The target is A-type ATP synthase subunit F: MRVALVADFDTAIGFKLAGLKEVYAVTDGRQAEEVINKLTKNAEIGIIIITESLANQIRQYIKEKLYERLIPIIVEIPDKKWAPTAMEFIKDIVKRTIGIELLIG

The starting antibody Fv, numbered sequentially along each chain, is: VH: QVQLQQPGAELVQPGTSVRLSCKASGYTFTNHALHWVKQRPGQGLEWIGEIVPRDDDTNYNEKFKTKATLTVDKSSSTAYMQLSSLTSEDSAVYYCTRMITLEDDLAYWGQGTLVTVSA VL: DIQMTQSPASLSASVGETVTITCRASGNVGIFVAWYQQKQGKSPQLLVYNANLLGDGVPSRFSGSESGTQYSLKINSLQPEDFGSYYCQHDFLNLSTFGSGTKLELK

All structures and outcomes described here are computed predictions, and none has been tested experimentally.

The first trial mutates heavy-chain R to G at position 54, in CDR-H2, and is predicted to impair binding relative to the starting design, which serves as the template. R54 rests against target A43, whereas the glycine variant cannot be placed reliably on the target. Losing the side chain may both remove this packing and loosen the loop.

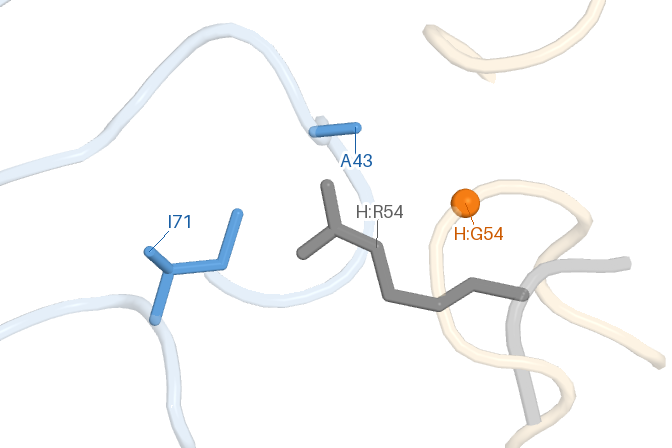
Heavy-chain R to G at position 54, with the old side chain gray, the new residue orange, and target A43 and I71 blue. Each close-up shows one of several predicted models, with close polar atoms joined by dashes; the description keeps to bonds found in a majority of the models.

The second trial combines heavy-chain E to Y at position 50, D to N at position 55 and L to M at position 102. Predicted binding is much weaker. In the template, E50 and D55 form salt bridges with target K41 and R69, respectively, while L102 in CDR-H3 lies against target R2, E22, N42 and I45. No dependable pose emerges; removing two acids that face basic residues is a plausible cause, although no mutation is isolated.

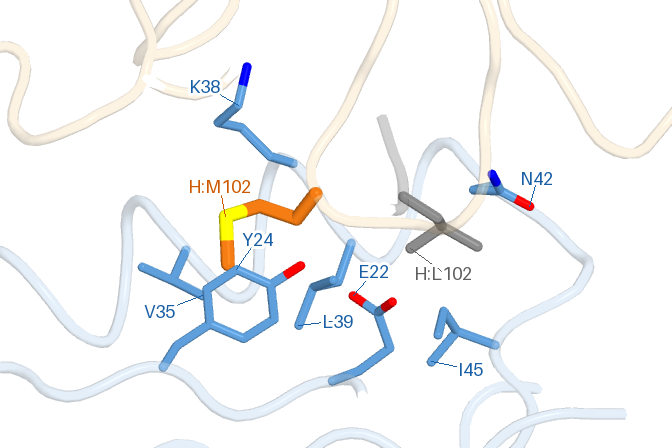
Heavy-chain L to M at position 102, overlaid on the template pose near target E22, N42 and I45.

In the third trial, heavy-chain E to T at position 103 is predicted to destabilize the complex. This CDR-H3 glutamate pairs with target K16 and makes a backbone hydrogen bond to target E22, despite their like charges. The variant's pose is uncertain, but a short, neutral threonine cannot keep the salt bridge, which probably outweighs any relief of repulsion.

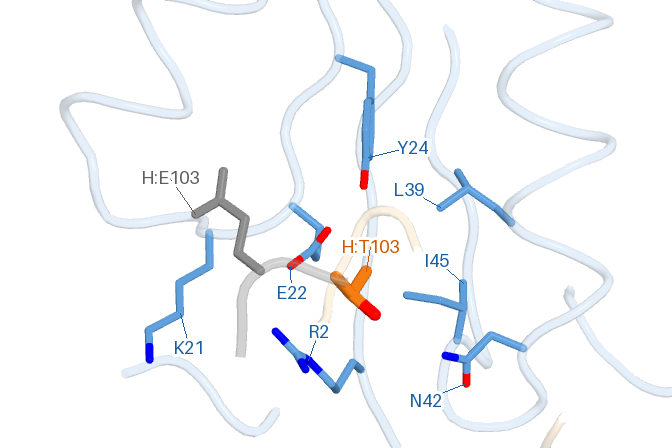
Heavy-chain E to T at position 103, overlaid on the template pose near target R2, K21 and E22.

The fourth trial pairs heavy-chain L to P at position 102 with light-chain D to Y at position 91, giving a large predicted loss. No binding mode is resolved. Proline could distort CDR-H3, and tyrosine cannot reproduce the salt bridge between D91 in CDR-L3 and target K38, so either may be responsible.

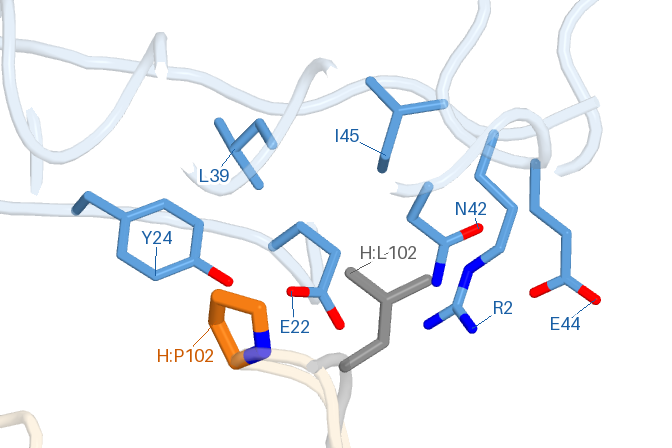
Heavy-chain L to P at position 102, overlaid on the template pose near target R2, E22 and I45.

The fifth trial introduces heavy-chain N to S at position 31, V to Y at position 52 and D to E at position 55. This variant is predicted to bind far more weakly. N31 in CDR-H1 shares a backbone hydrogen bond with target A43, V52 contacts target K41, and D55 pairs with target R69. The larger CDR-H2 side chains may crowd this region, though there is no trustworthy pose to confirm it.

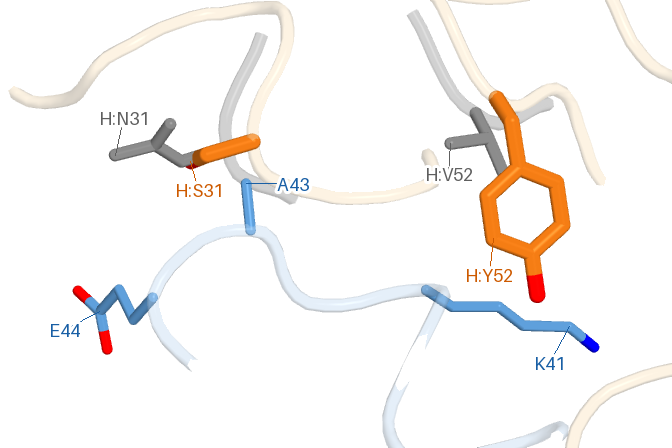
Heavy-chain N to S at position 31 and V to Y at position 52, overlaid on the template pose near target K41 and A43.

The sixth trial makes heavy-chain D to S at position 104, with light-chain F to Q at position 32 and D to T at position 91, and is predicted to impair binding severely. D104 pairs with target R2 and K21, D91 pairs with target K38, and F32 in CDR-L1 covers target helix residues E34, V35 and K38. The variant has no well-defined placement, perhaps because both chains give up charge pairs at once.

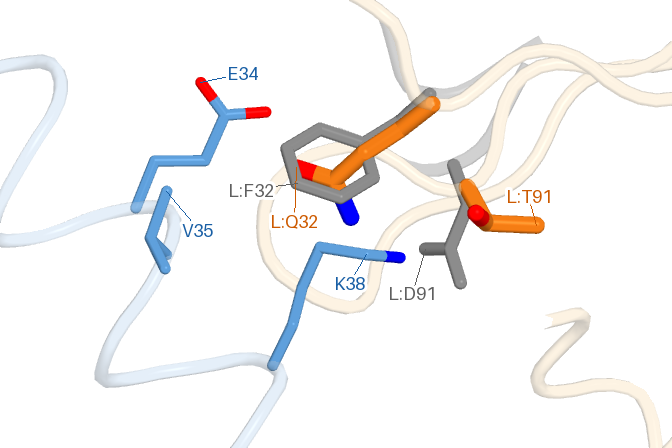
Light-chain F to Q at position 32 and D to T at position 91, overlaid on the template pose near target E34, V35 and K38.

In the seventh trial, heavy-chain A to Q at position 33 accompanies light-chain F to R at position 32 and F to E at position 92. The predicted loss is again large. A33 only grazes target K41, while both phenylalanines lie against target E34. The new contacts cannot be assigned, but lost aromatic packing and an added acid beside E34 could both contribute.

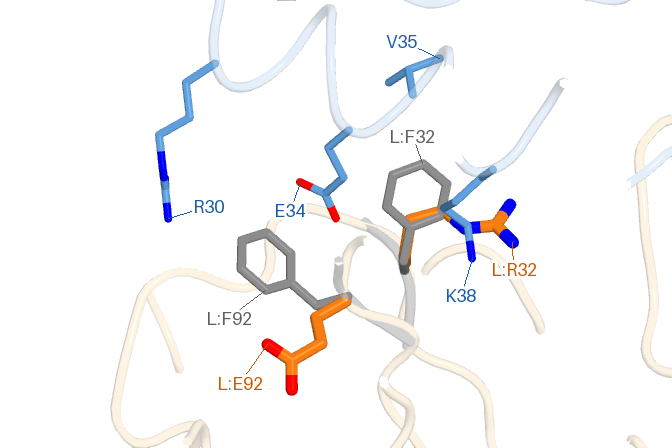
Light-chain F to R at position 32 and F to E at position 92, overlaid on the template pose near target E34 and K38.

The eighth trial mutates light-chain D to E at position 91 and is predicted to stabilize the complex. Aspartate pairs with target K38 alone, whereas glutamate bridges both K38 and K41, presumably because its extra methylene extends its reach. Heavy-chain R54 also gains a hydrogen bond to the target T40 backbone, and heavy-chain T101 settles against K38. This variant becomes the template.

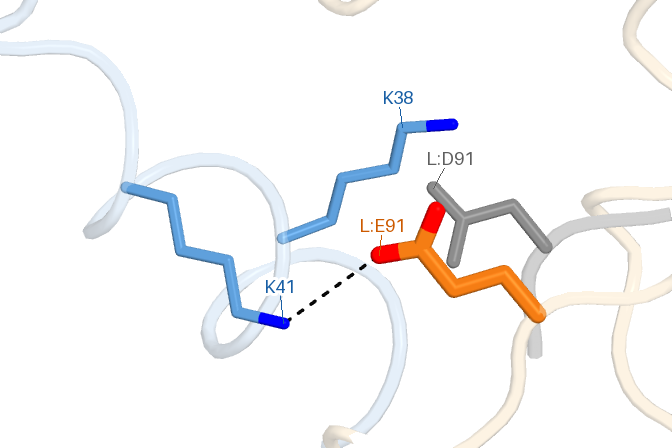
Light-chain D to E at position 91, with target K38 and K41.

The ninth trial combines heavy-chain R to F at position 54 and D to Y at position 57 with light-chain F to P at position 32. Predicted binding is far weaker. Phenylalanine cannot supply the arginine's hydrogen bond to target T40, and proline offers the target helix no aromatic face; D57 has only marginal contact with target R69. With the pose unresolved, these effects cannot be separated.

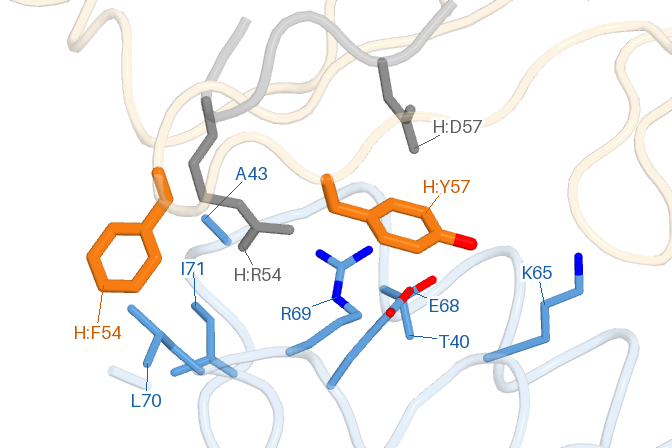
Heavy-chain R to F at position 54 and D to Y at position 57, with target T40, A43 and R69.

The tenth trial makes heavy-chain D to Q at position 57, with light-chain I to Y at position 31 and F to E at position 32. Predicted binding is essentially unchanged, and the template is retained. Q57 gains a hydrogen bond to target R69, and E32 trades helix packing for a salt bridge with target K38. Y31 loses the isoleucine's packing against target V35 and its backbone hydrogen bond to target E34. Gains and losses appear to cancel.

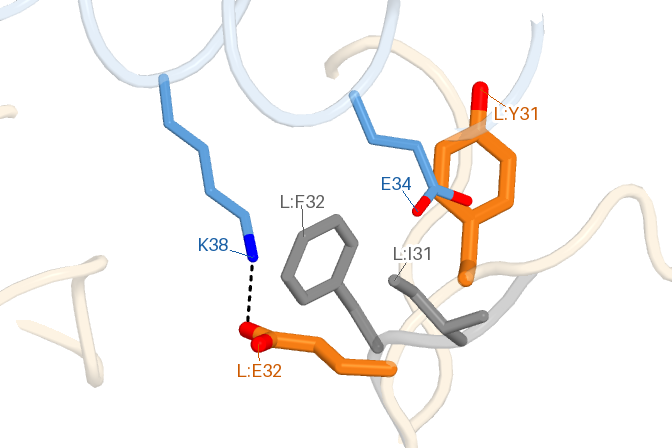
Light-chain F to E at position 32 and I to Y at position 31 near target E34 and K38, with the template overlaid on the new pose.

In the eleventh trial, heavy-chain T to V at position 101 and light-chain N to D at position 94 leave predicted binding about the same and are not kept. Valine adds target K41 to the threonine's contacts with K38 and N42. D94 still bonds to target N37 and turns a hydrogen bond with K41 into a salt bridge. Contacts lost by heavy-chain V52 and R54 may offset these additions.

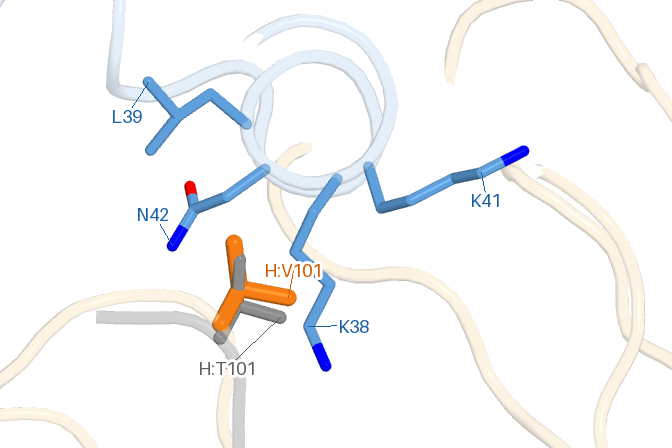
Heavy-chain T to V at position 101, with target K38, K41 and N42.

The twelfth trial, heavy-chain E to G at position 50 with D to L at position 57, is predicted to destabilize the complex greatly. No reliable pose remains. Glycine removes both the packing and the salt bridge of E50 with target K41, which seems the likelier cause because position 57 is peripheral and has already tolerated glutamine.

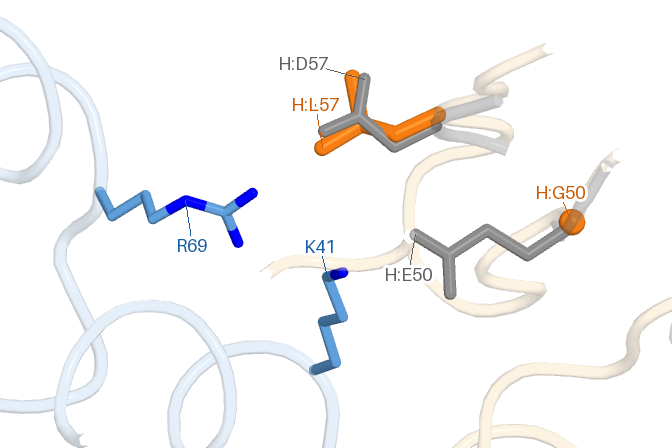
Heavy-chain E to G at position 50 and D to L at position 57, overlaid on the template pose near target K41 and R69.

The thirteenth trial mutates heavy-chain L to R at position 102, and the variant is predicted to bind more weakly. Arginine forms salt bridges with target E22 and E44, but gives up the leucine's contacts with target N42 and I45 and brings a positive charge close to target R2. Repulsion and the cost of partly burying a charge may exceed the value of the new pairs.

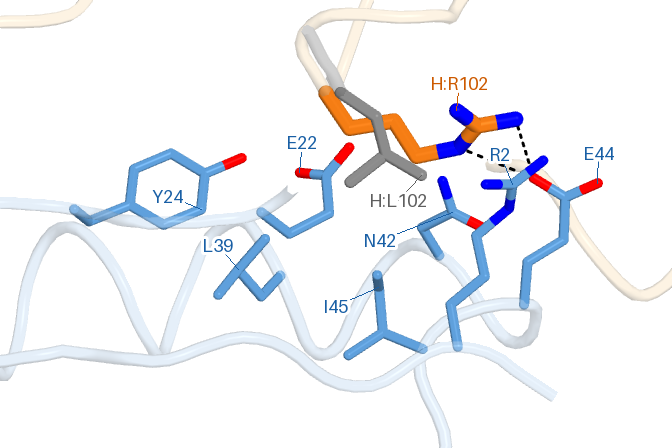
Heavy-chain L to R at position 102, with target R2, E22, E44 and I45.

The fourteenth trial pairs heavy-chain D to T at position 104 with light-chain F to Y at position 32, for a large predicted loss. Threonine cannot maintain the template's salt bridge to target R2, and tyrosine adds a hydroxyl where F32 meets the target helix. Either could matter, and the variant's geometry is too uncertain to decide.

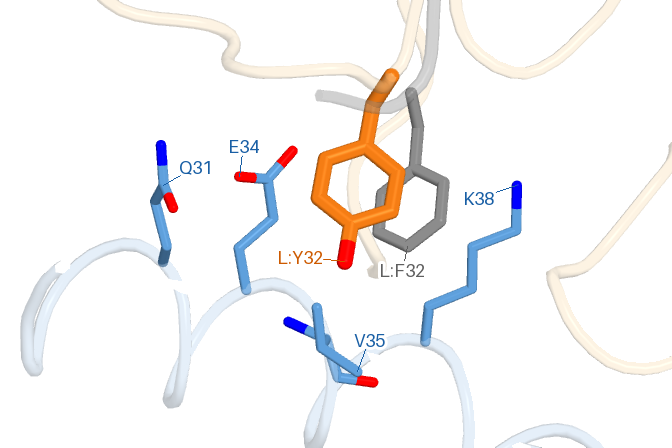
Light-chain F to Y at position 32, overlaid on the template pose near target E34, V35 and K38.

In the fifteenth trial, heavy-chain N to H at position 59 and light-chain G to L at position 30 are predicted to improve binding, and both enter the template. Position 59 only brushes target K41 before and after, while L30 makes no persistent contact where glycine skims target R30 and E34. Light-chain L93 gains a backbone hydrogen bond to K41, and light-chain I31 loses one to E34. These contacts do not clearly explain the result.

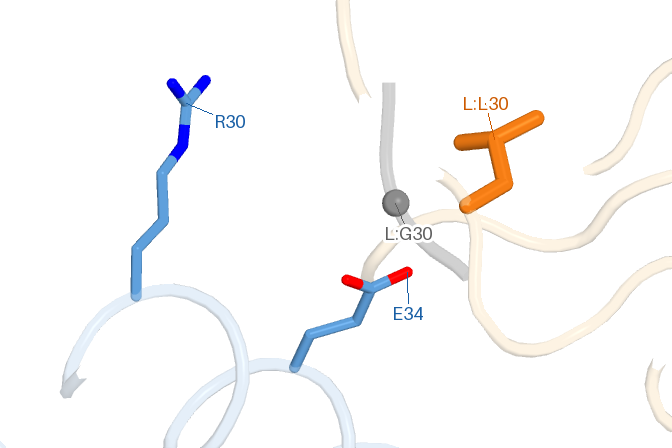
Light-chain G to L at position 30, with target R30 and E34.

The sixteenth trial introduces heavy-chain N to D at position 31 and E to D at position 103, with light-chain F to N at position 92. Predicted binding is much weaker, and the variant lacks a credible pose. D31 might repel target E44, which N31 contacts; D103 might fall short of target K16; and N92 removes the ring lying against target E34.

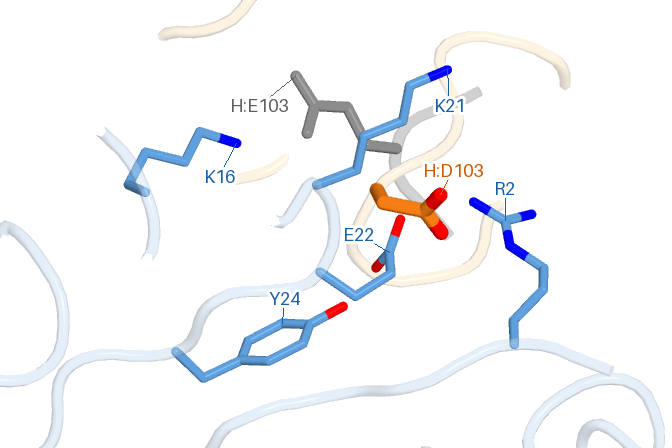
Heavy-chain E to D at position 103, overlaid on the template pose near target K16, K21 and E22.

The seventeenth trial combines heavy-chain D to Q at position 55 with light-chain E to D at position 91 and L to R at position 93. The variant is predicted to bind more tightly and becomes the template. Q55 exchanges the salt bridge with target R69 for packing against it and a hydrogen bond to the target T40 backbone. R93 loses backbone hydrogen bonds to target N37 and K41, but still lies against target E34 and now forms a salt bridge with it. The restored D91 keeps the pairing with target K38 and adds a backbone hydrogen bond. No single mutation can be credited.

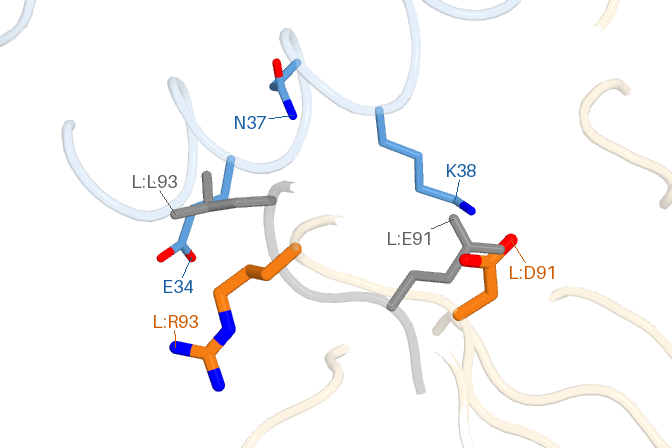
Light-chain L to R at position 93 and E to D at position 91, with target E34, N37 and K38.

The eighteenth trial mutates heavy-chain L to G at position 102, with no appreciable change in predicted binding, so the template stands. Leucine's packing gives way to glancing contacts with target R2, E22 and Y24, while heavy-chain T101 and D105 gain contacts with target N42. The neighbouring residues may compensate, suggesting that the leucine is dispensable in this template.

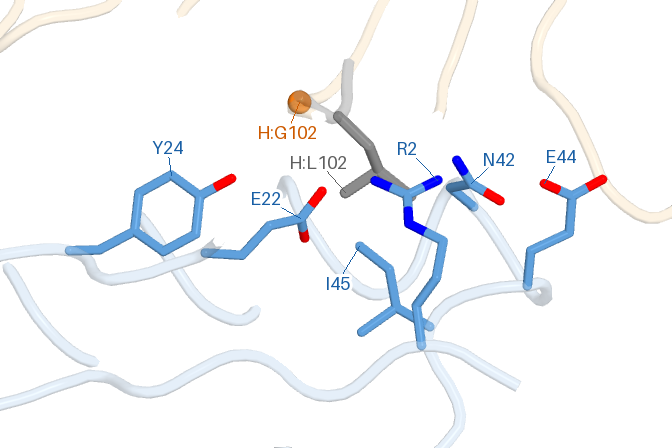
Heavy-chain L to G at position 102, with target R2, E22, Y24 and N42.

The best design is therefore that of the seventeenth trial, which has a confidently modelled interface and is predicted to bind far more tightly than the starting antibody. It carries heavy-chain Q55 and H59 and light-chain L30 and R93, with light-chain position 91 back at aspartate.

Its sequence is: VH: QVQLQQPGAELVQPGTSVRLSCKASGYTFTNHALHWVKQRPGQGLEWIGEIVPRQDDTHYNEKFKTKATLTVDKSSSTAYMQLSSLTSEDSAVYYCTRMITLEDDLAYWGQGTLVTVSA VL: DIQMTQSPASLSASVGETVTITCRASGNVLIFVAWYQQKQGKSPQLLVYNANLLGDGVPSRFSGSESGTQYSLKINSLQPEDFGSYYCQHDFRNLSTFGSGTKLELK

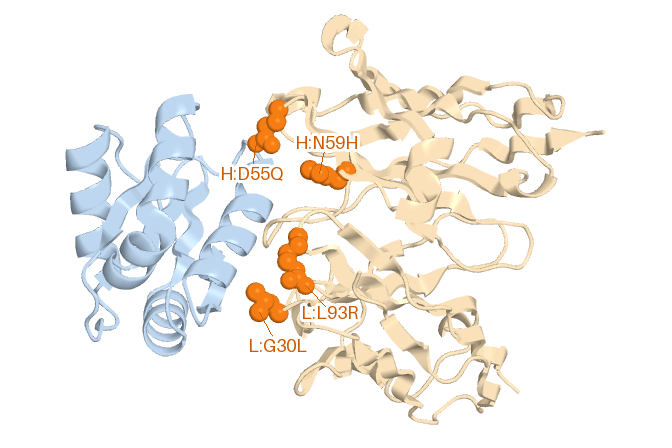
The final complex, with the target pale blue, the antibody pale orange, and side chains that differ from the start as orange spheres.

Taken together, the predictions favor acidic side chains facing the target's basic residues: heavy-chain E50 at K41, heavy-chain E103 at K16, heavy-chain D104 at K21 or R2, and either acid at light-chain position 91 for K38. Heavy-chain R54 is also preferred over glycine beside target A43. Single mutations support keeping E103 and R54, whereas the cost of removing the other acids is inferred from combinations.

Around these charges, the favored design places light-chain F32 and F92 against the target helix, light-chain R93 opposite target E34, and hydrogen-bonding residues at heavy-chain positions 31, 55 and 101 and light-chain position 94. Light-chain F32 is replaced without predicted loss only in the combination where glutamate pairs with target K38. Heavy-chain position 102 accepts leucine or glycine, but arginine there, beside target R2, is disfavored. The predictions thus argue against stripping the central acids, and against assuming that an added salt bridge will help when it costs packing or brings like charges together.